# Fitting a minibinder to a SnoaL-like surface

The target, a bacterial SnoaL-like domain-containing protein, posed a problem of mixed chemistry. Its site combined tyrosines and aliphatic side chains with charged groups and exposed backbone. A binder had to cover the greasy parts without burying polar atoms that lacked partners. All structures and binding outcomes here were computed, and none was tested by experiment.

Target sequence: MSTAATDEAAVRELHRGFIDANKVGDVAFLKAHMVPGDKLIWDNLNKSVYIGLDHICRLWEYLRYVSGGVPAQVEVWDEQVHVVGDLAWVHAMMRFQADFGPVGKVDMPSRETEIWQRIDGEWKMVHFHCSIHEPEGAEGGL

Starting binder, 94 residues: MDKEVDKLLDKLEKAEERTEKAQGPSSDLMANFPLRASKFSSRMLREVSKDGATEEEKKEAIKNAKLLVNLLKDFPEYKEEVELLEEAIKQLEG

Folding the sequences together gives this model.
């Protein structure tokens, strides 16, 4: 039997593992901790929506290829974890910095949300969302 | 100079322009990462379609394009780019 405090600690550990995996494009982490199949919905920083674990794995494979294996720098702060039964969500501020070689360099402050679901006793991420966090809107603002 | 690849790449650039216009005014560094990747692949493929490209350069451009196709093939909004990339890969391999 799990408690809310034990579940929060477990999800927080998974979130931190996800951040570490994101730095290096660790596809094994995705396969281990994301829901399999097309239930996973991943809203990236751009306009693209990745439907399914296989699709986001192909993104991380591509990013690792164009980065030449150079890790990204990822800063995270103001992390919040909330657990309700078999569902949890994480909110954090994030700054993702990477050099994808000739595709370009990125330095993207963002807000991110993760939704985790306990499935067969294991927490799996079912949704990832991030949006650009800018103090003032880029074009046209709010 | 591979004329067939060059023609395909002209079509691909037009498709990229249409896709960029359809996505709206969002041309910052991260806004259209898949589109940026397509434009990079287009440039790589164009360089290796020219006379003097080495076999290793061709292999690398094809590898880049194949990984990109694998990434983009499940995005309906990039269907045209995927088809043109696949044709360009086929021409370069044949």
């Amino acid at each position: 039997m799990s408690t809310a405090a034990t579940d929060e600690a477990a999800v927080r550990e998974l979130h931190r593992g996800f951040i570490d995996a994101n730095k290096v494009g660790d596809v094994a982490f995705l396969k281990a901790h994301m829901v399999p199949g097309d239930k996973l919905i991943w809203d990236n920083l751009n306009k693209s929506v990745y439907i399914g674990l296989d699709h986001i794995c192909r993104l991380w494979e591509y990013l690792r290829y164009v980065s030449g294996g150079v890790p990204a720098q990822v800063e995270v702060w103001d992390e919040q974890v909330h657990v309700v039964g078999d569902l949890a969500w994480v909110h954090a501020m994030m700054r993702f910095q990477a050099d994808f070689g000739p595709v370009g360099k990125v330095d993207m402050p963002s807000r991110e949300t993760e939704i985790w679901q306990r499935i067969d006793g294991e927490w799996k991420m079912v949704h990832f969302h991030c949006s650009i966090h800018e103090p003032e809107g880029a074009e046209g603002g709010l | 100079m591979d004329k067939e690849v060059d023609k395909l790449l002209d079509k691909l650039e037009k498709a990229e322009e249409r896709t960029e216009k359809a996505q709206g005014p969002s041309s910052d560094l991260m806004a259209n990462f898949p589109l940026r990747a397509s434009k990079f692949s287009s440039r790589m493929l164009r360089e290796v379609s020219k006379d003097g490209a080495t076999e290793e350069e061709k292999k690398e451009a094809i590898k880049n394009a194949k990984l990109l196709v694998n990434l983009l093939k499940d995005f309906p909004e990039y269907k045209e780019e995927v088809e043109l990339l696949e044709e360009a890969i086929k021409q370069l391999e044949g």

In the starting model, binder M30 lay in a loop against the target's strands. Binder helix 2 placed F33, A37 and F40 against a patch around target Y62 and V103, while helix 3 and the following loop ran along the target helix bearing H55, R58 and Y65. Each mutant was made from the running best and compared with it. Mutations always refer to the binder.

## Helix 2 and the target's tyrosines

Computationally, the binder carrying P34H/E81K compared favorably with the starting design. P34, in helix 2, had only grazed target N46 and S48, whereas histidine hydrogen-bonded to target Y50. Position 81, in helix 4, made no lasting contact with either side chain. The new polar bond was a plausible cause, although the mutations were not tested separately. This mutant became the running best.

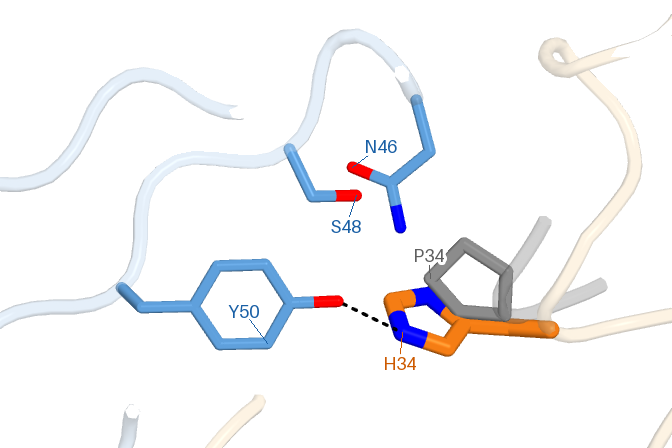
P34H beside target N46, S48 and Y50, with the old side chain in gray, the new one in orange and target residues in blue. Dashes in these pictures mark polar contacts in a single prediction; some don't hold up in repeat predictions, and the text doesn't count them.

F40Y/F75M was predicted to be neutral for binding. Tyrosine at 40 rested on target P102 and V103 as phenylalanine had. Methionine at loop position 75 still touched target H55 but no longer Y50, a loss the interface appeared to tolerate. Neither mutation was kept.

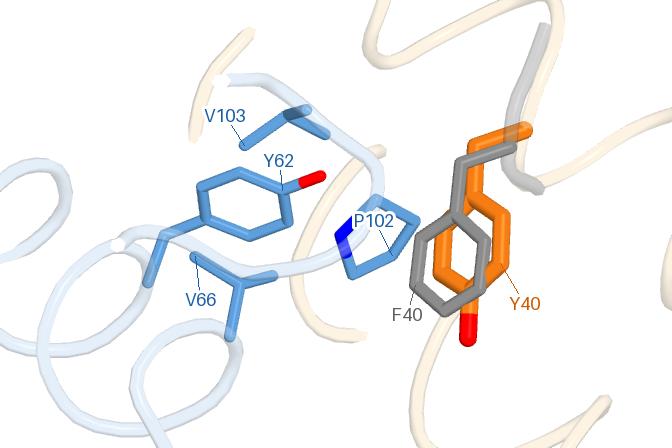
F40Y with target Y62, V66, P102 and V103.

The binder was next changed by L67Y/F75E, with no net effect on predicted binding. In helix 3, tyrosine at 67 kept leucine's contact with target Y65 and exchanged target E61 for Y62. Glutamate at 75 scarcely reached target Y50 and H55. Either the ring at 75 mattered little or the other mutation compensated. The running best stayed unchanged.

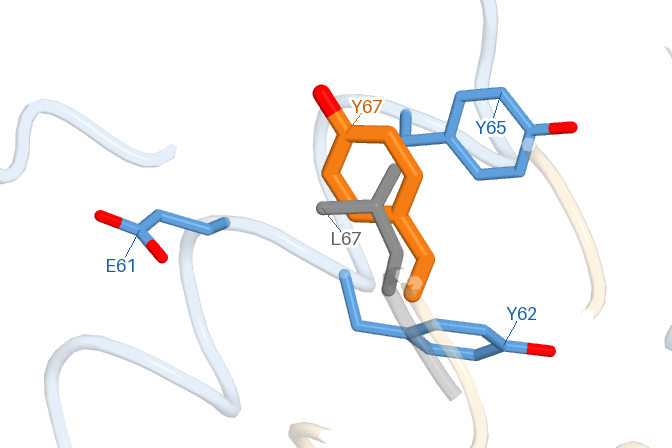
L67Y with target E61, Y62 and Y65.

## The binder's loops and the region of target R58

As I read the models, D28E/D74Y was a non-event for binding, and it was set aside. Glutamate at 28 preserved aspartate's salt bridge to target K47. Tyrosine at 74 gave up a salt bridge to target R58, but hydrogen-bonded to target D54 and lay against D54 and H55. The exchange may have been roughly even.

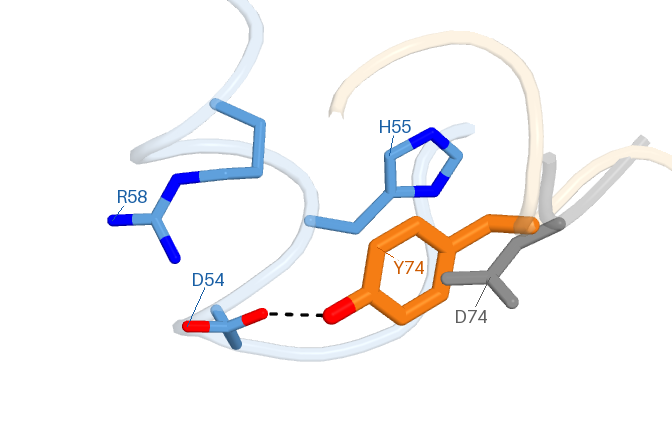
D74Y with target D54, H55 and R58.

The L68P/N70D variant was expected to bind less tightly than the running best and was discarded. Both helix 3 positions kept their partners, 68 against target Y62 and 70 with a backbone hydrogen bond to target R58. However, binder E60 lost its hold on target Y65. Proline lacks the amide hydrogen that a helix relies on, so it may have distorted this segment.

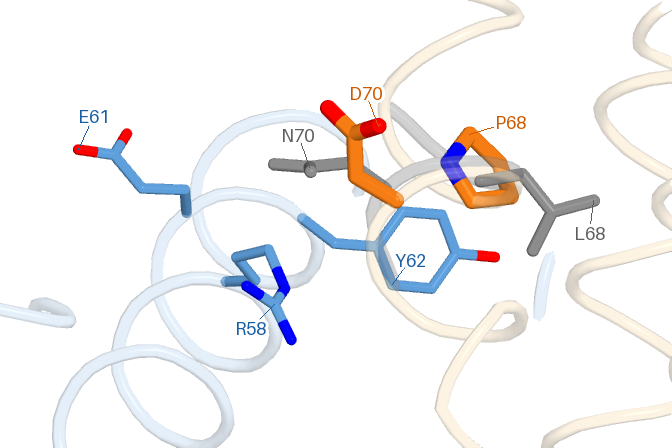
L68P and N70D with target R58, E61 and Y62.

Modelling L29S/A31G suggested better binding. L29 had leaned on target M108, while serine only brushed it and target K105. Glycine at 31 came marginally within reach of target K47, where alanine had made no stable contact. The clearer change lay between them, as binder M30 gained contacts with target M108 and I132. Smaller neighbors perhaps let the methionine settle onto these nonpolar side chains. Both mutations were carried forward.

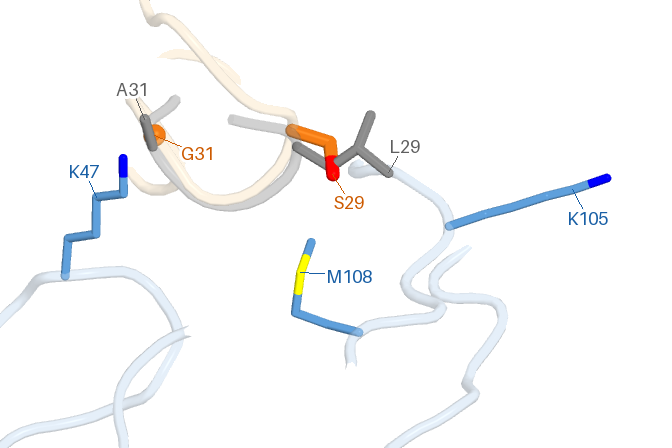
L29S and A31G with target K47, K105 and M108.

## The hydrophobic patch around target Y62 and V103

In the calculations, F33M/F75Y compared very unfavorably with the running best and was dropped. F33 had touched target N46, L59, Y62, L63 and V103, but methionine retained only N46. Binder M30 also lost target L45, M108 and I132. Tyrosine at 75 added hydrogen bonds to target H55 and the backbone of V49. Since earlier replacements at 75 had been tolerated, the likelier cause was loss of the broad ring at 33, which suited a wide nonpolar surface.

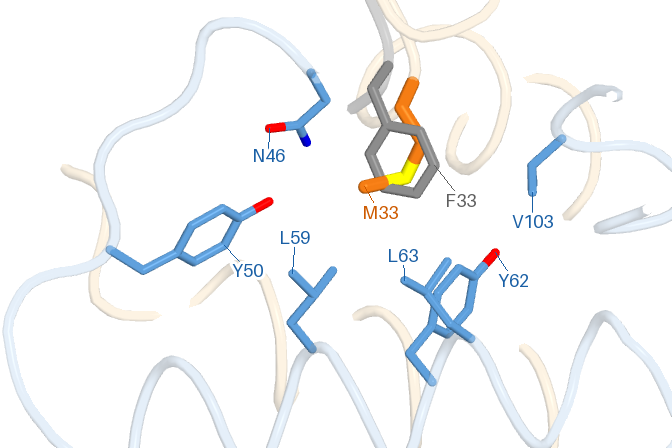
F33M with target N46, Y50, L59, Y62, L63 and V103.

S26T/R36Y was predicted to be unfavorable and was not retained. Loop residue 26 lost only a glancing contact with target K47. In helix 2, R36 had hydrogen-bonded to the backbone of target V103, which tyrosine hardly reached, and binder M30 slipped off target M108 and I132. Arginine's long, flexible hydrogen-bond donor probably suited that backbone better than a rigid ring.

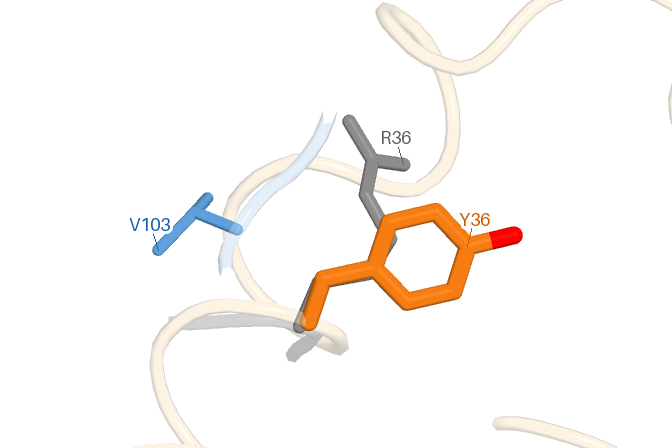
R36Y with target V103.

Changing the binder by F40L/L67P severely impaired predicted binding. Leucine at 40 still met target P102 and V103, but proline at 67 barely reached target Y62 and Y65, and binder E60 no longer lay against Y65. A proline within helix 3 was again a reasonable suspect, though the smaller side chain at 40 could have contributed. The pair was rejected.

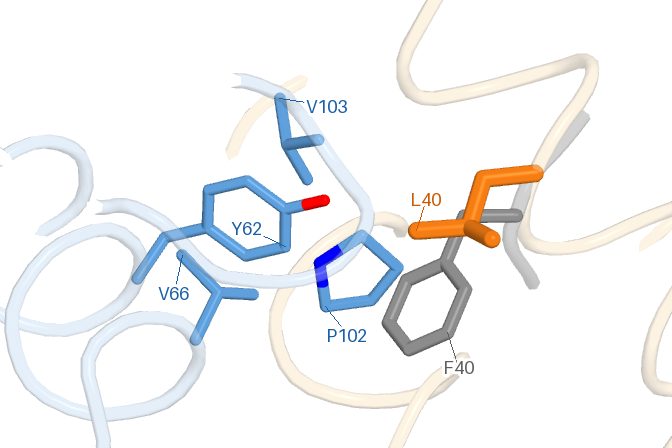
F40L with target Y62, V66, P102 and V103.

## The periphery

Judging by the models, S26E/Y78E was a gain for binding, and it became the running best. S26 had skimmed target K47, but neither new glutamate, in the loop or in helix 4, held a target contact. Elsewhere, binder L71 gained target Y50 and binder F75 gained target S48, while a few other contacts disappeared. The contacts offered no clear explanation.

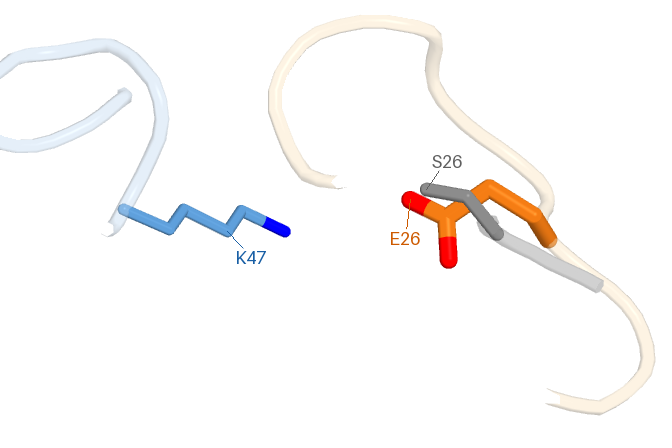
S26E with target K47.

The K59E/E87K variant was expected to bind as well as the running best and was not adopted. These charge reversals, in helices 3 and 4, had no lasting target contact before or after, consistent with positions outside the interface.

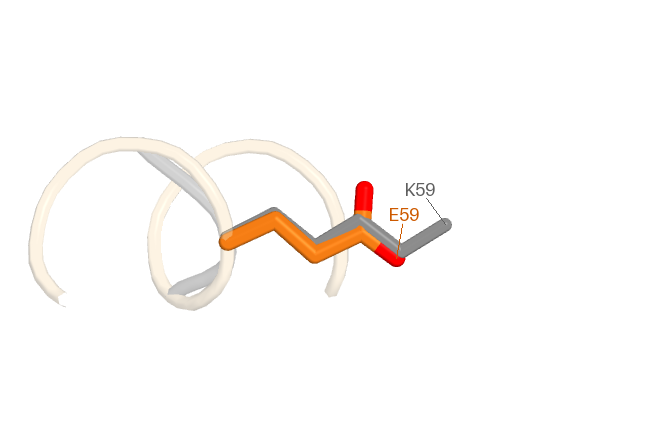
K59E, with no target residue close enough to be drawn.

## The faces toward target V103 and Y65

Modelling R36K/A37W suggested much poorer binding. Lysine failed to reproduce arginine's bond to the backbone of target V103. Tryptophan spread from alanine's contact with target Y62 onto L59, L63 and V103, while binder F33 lost target Y62, L63 and V103. The bulky indole seemed to displace F33, although its cost could not be separated from that of the missing bond. Neither mutation was kept.

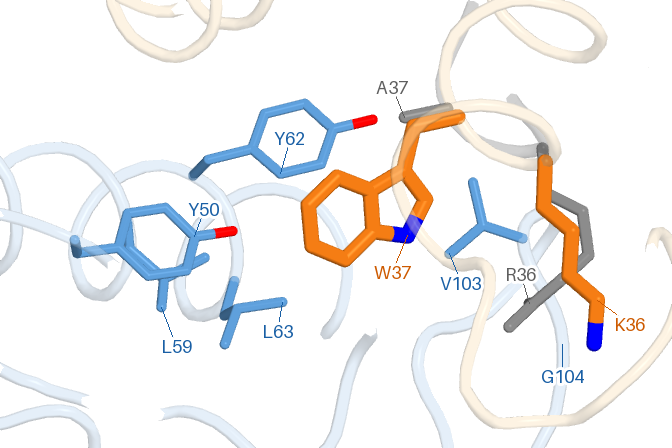
R36K and A37W with target Y50, L59, Y62, L63, V103 and G104.

Computationally, D28Q/F40Y compared unfavorably with the running best and was abandoned. By this stage D28 had no persistent target contact, nor did glutamine, and tyrosine at 40 kept target P102 and V103. The contacts did not account for the decline.

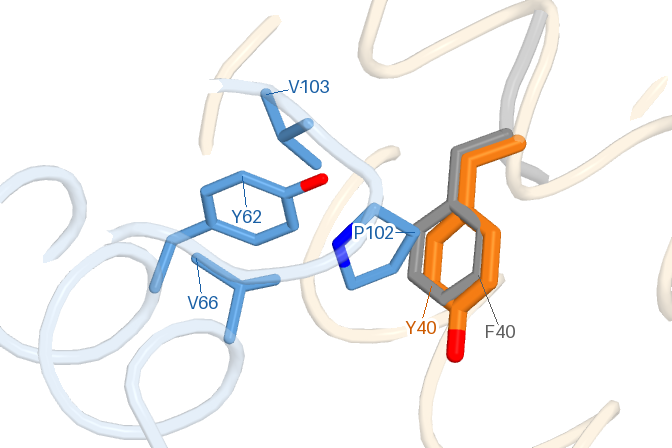
F40Y, from the D28Q/F40Y mutant, with target Y62, V66, P102 and V103.

Q23M/F40Y was neutral for predicted binding, leaving the running best in place. Position 23, in helix 1, made no stable contact as either residue, and the ring at 40 kept its partners. F40Y had now appeared in two neutral mutants, which pointed tentatively to D28Q as the cause of the preceding loss.

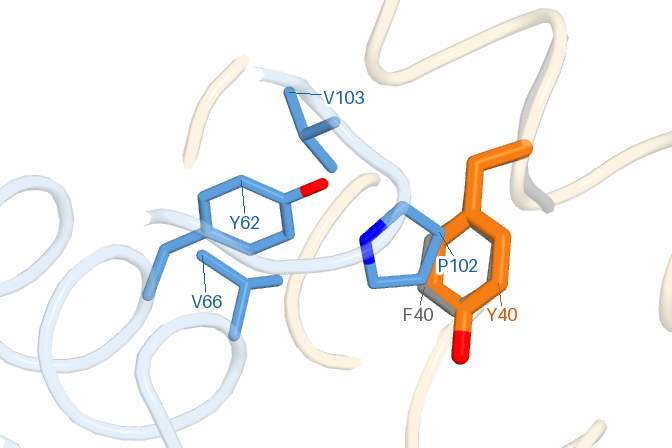
F40Y, from the Q23M/F40Y mutant, with target Y62, V66, P102 and V103.

The binder was then changed by A37G/K73I, with no net effect on modelled binding. Glycine weakened the contact with target Y62, while isoleucine in helix 3 removed a positive charge near target R58. Lost packing and relieved repulsion may have cancelled. The pair was not taken forward.

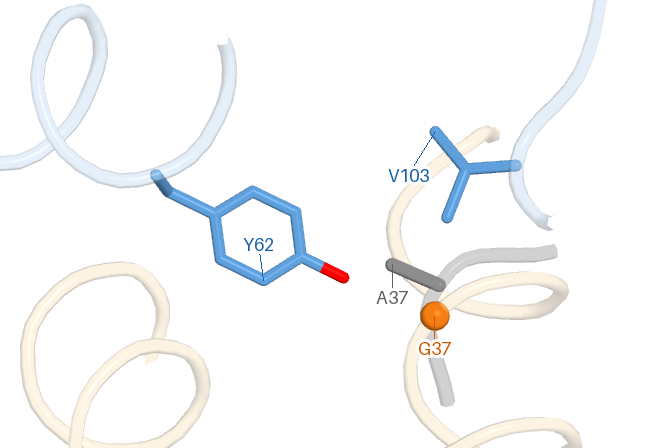
A37G with target Y62 and V103.

By my reading of the predictions, E60F/K73R was a large loss for binding, and it was discarded. E60 had both lain against target Y65 and hydrogen-bonded to it, whereas phenylalanine could only pack. Arginine at 73 left a positive charge beside target R58, as lysine had. The missing hydrogen bond was the more evident explanation, though it was not isolated.

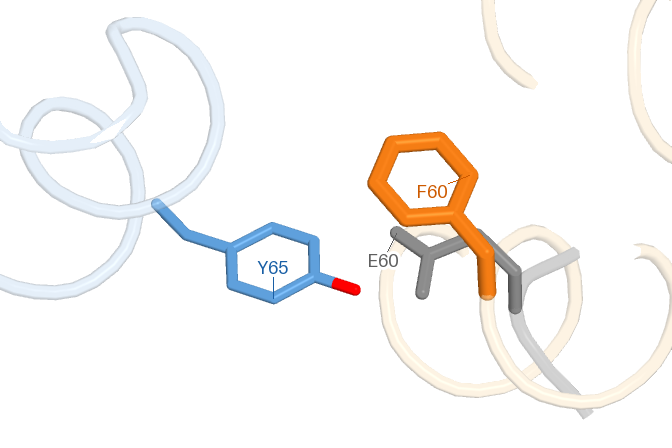
E60F with target Y65.

## The interface as a whole

The best design overall combined P34H/E81K, L29S/A31G and S26E/Y78E. It was predicted to bind far better than the starting design, with a confidently modelled interface.

Final binder: MDKEVDKLLDKLEKAEERTEKAQGPESDSMGNFHLRASKFSSRMLREVSKDGATEEEKKEAIKNAKLLVNLLKDFPEEKEKVELLEEAIKQLEG

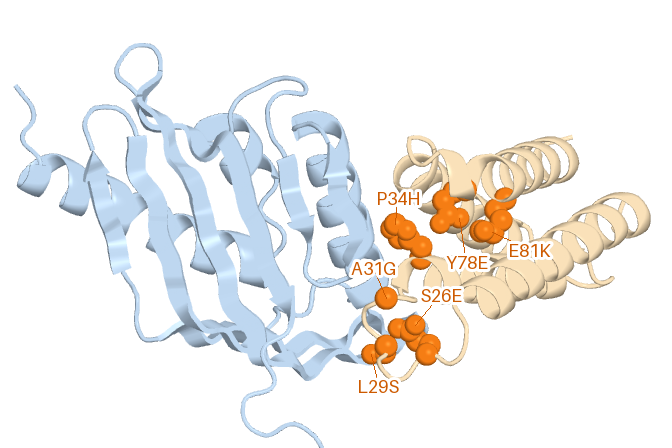
The final complex, with the target in pale blue, the binder in pale orange and side chains that differ from the start as orange spheres.

Because mutations came in pairs, preferences at single positions remained inferences. The predictions favored a nonpolar center, with binder F33 on target Y62, L63 and V103, a small residue at 37, and an aromatic ring at 40 over target P102 and V103. They also favored binder M30, with small neighbors, against target L45, V106, M108 and I132. Binder L67, L68 and L71 supplied hydrophobic cover along the target helix.

Around this center, the favored designs had hydrogen-bonding side chains: binder H34 for target Y50, R36 for the backbone of target V103, and E60 for target Y65. Binder positions 74 and 75 appeared more forgiving. The predictions argued against proline within helix 3, bulk at 37, loss of the ring at 33, and replacements at 36 or 60 that gave up their hydrogen bonds.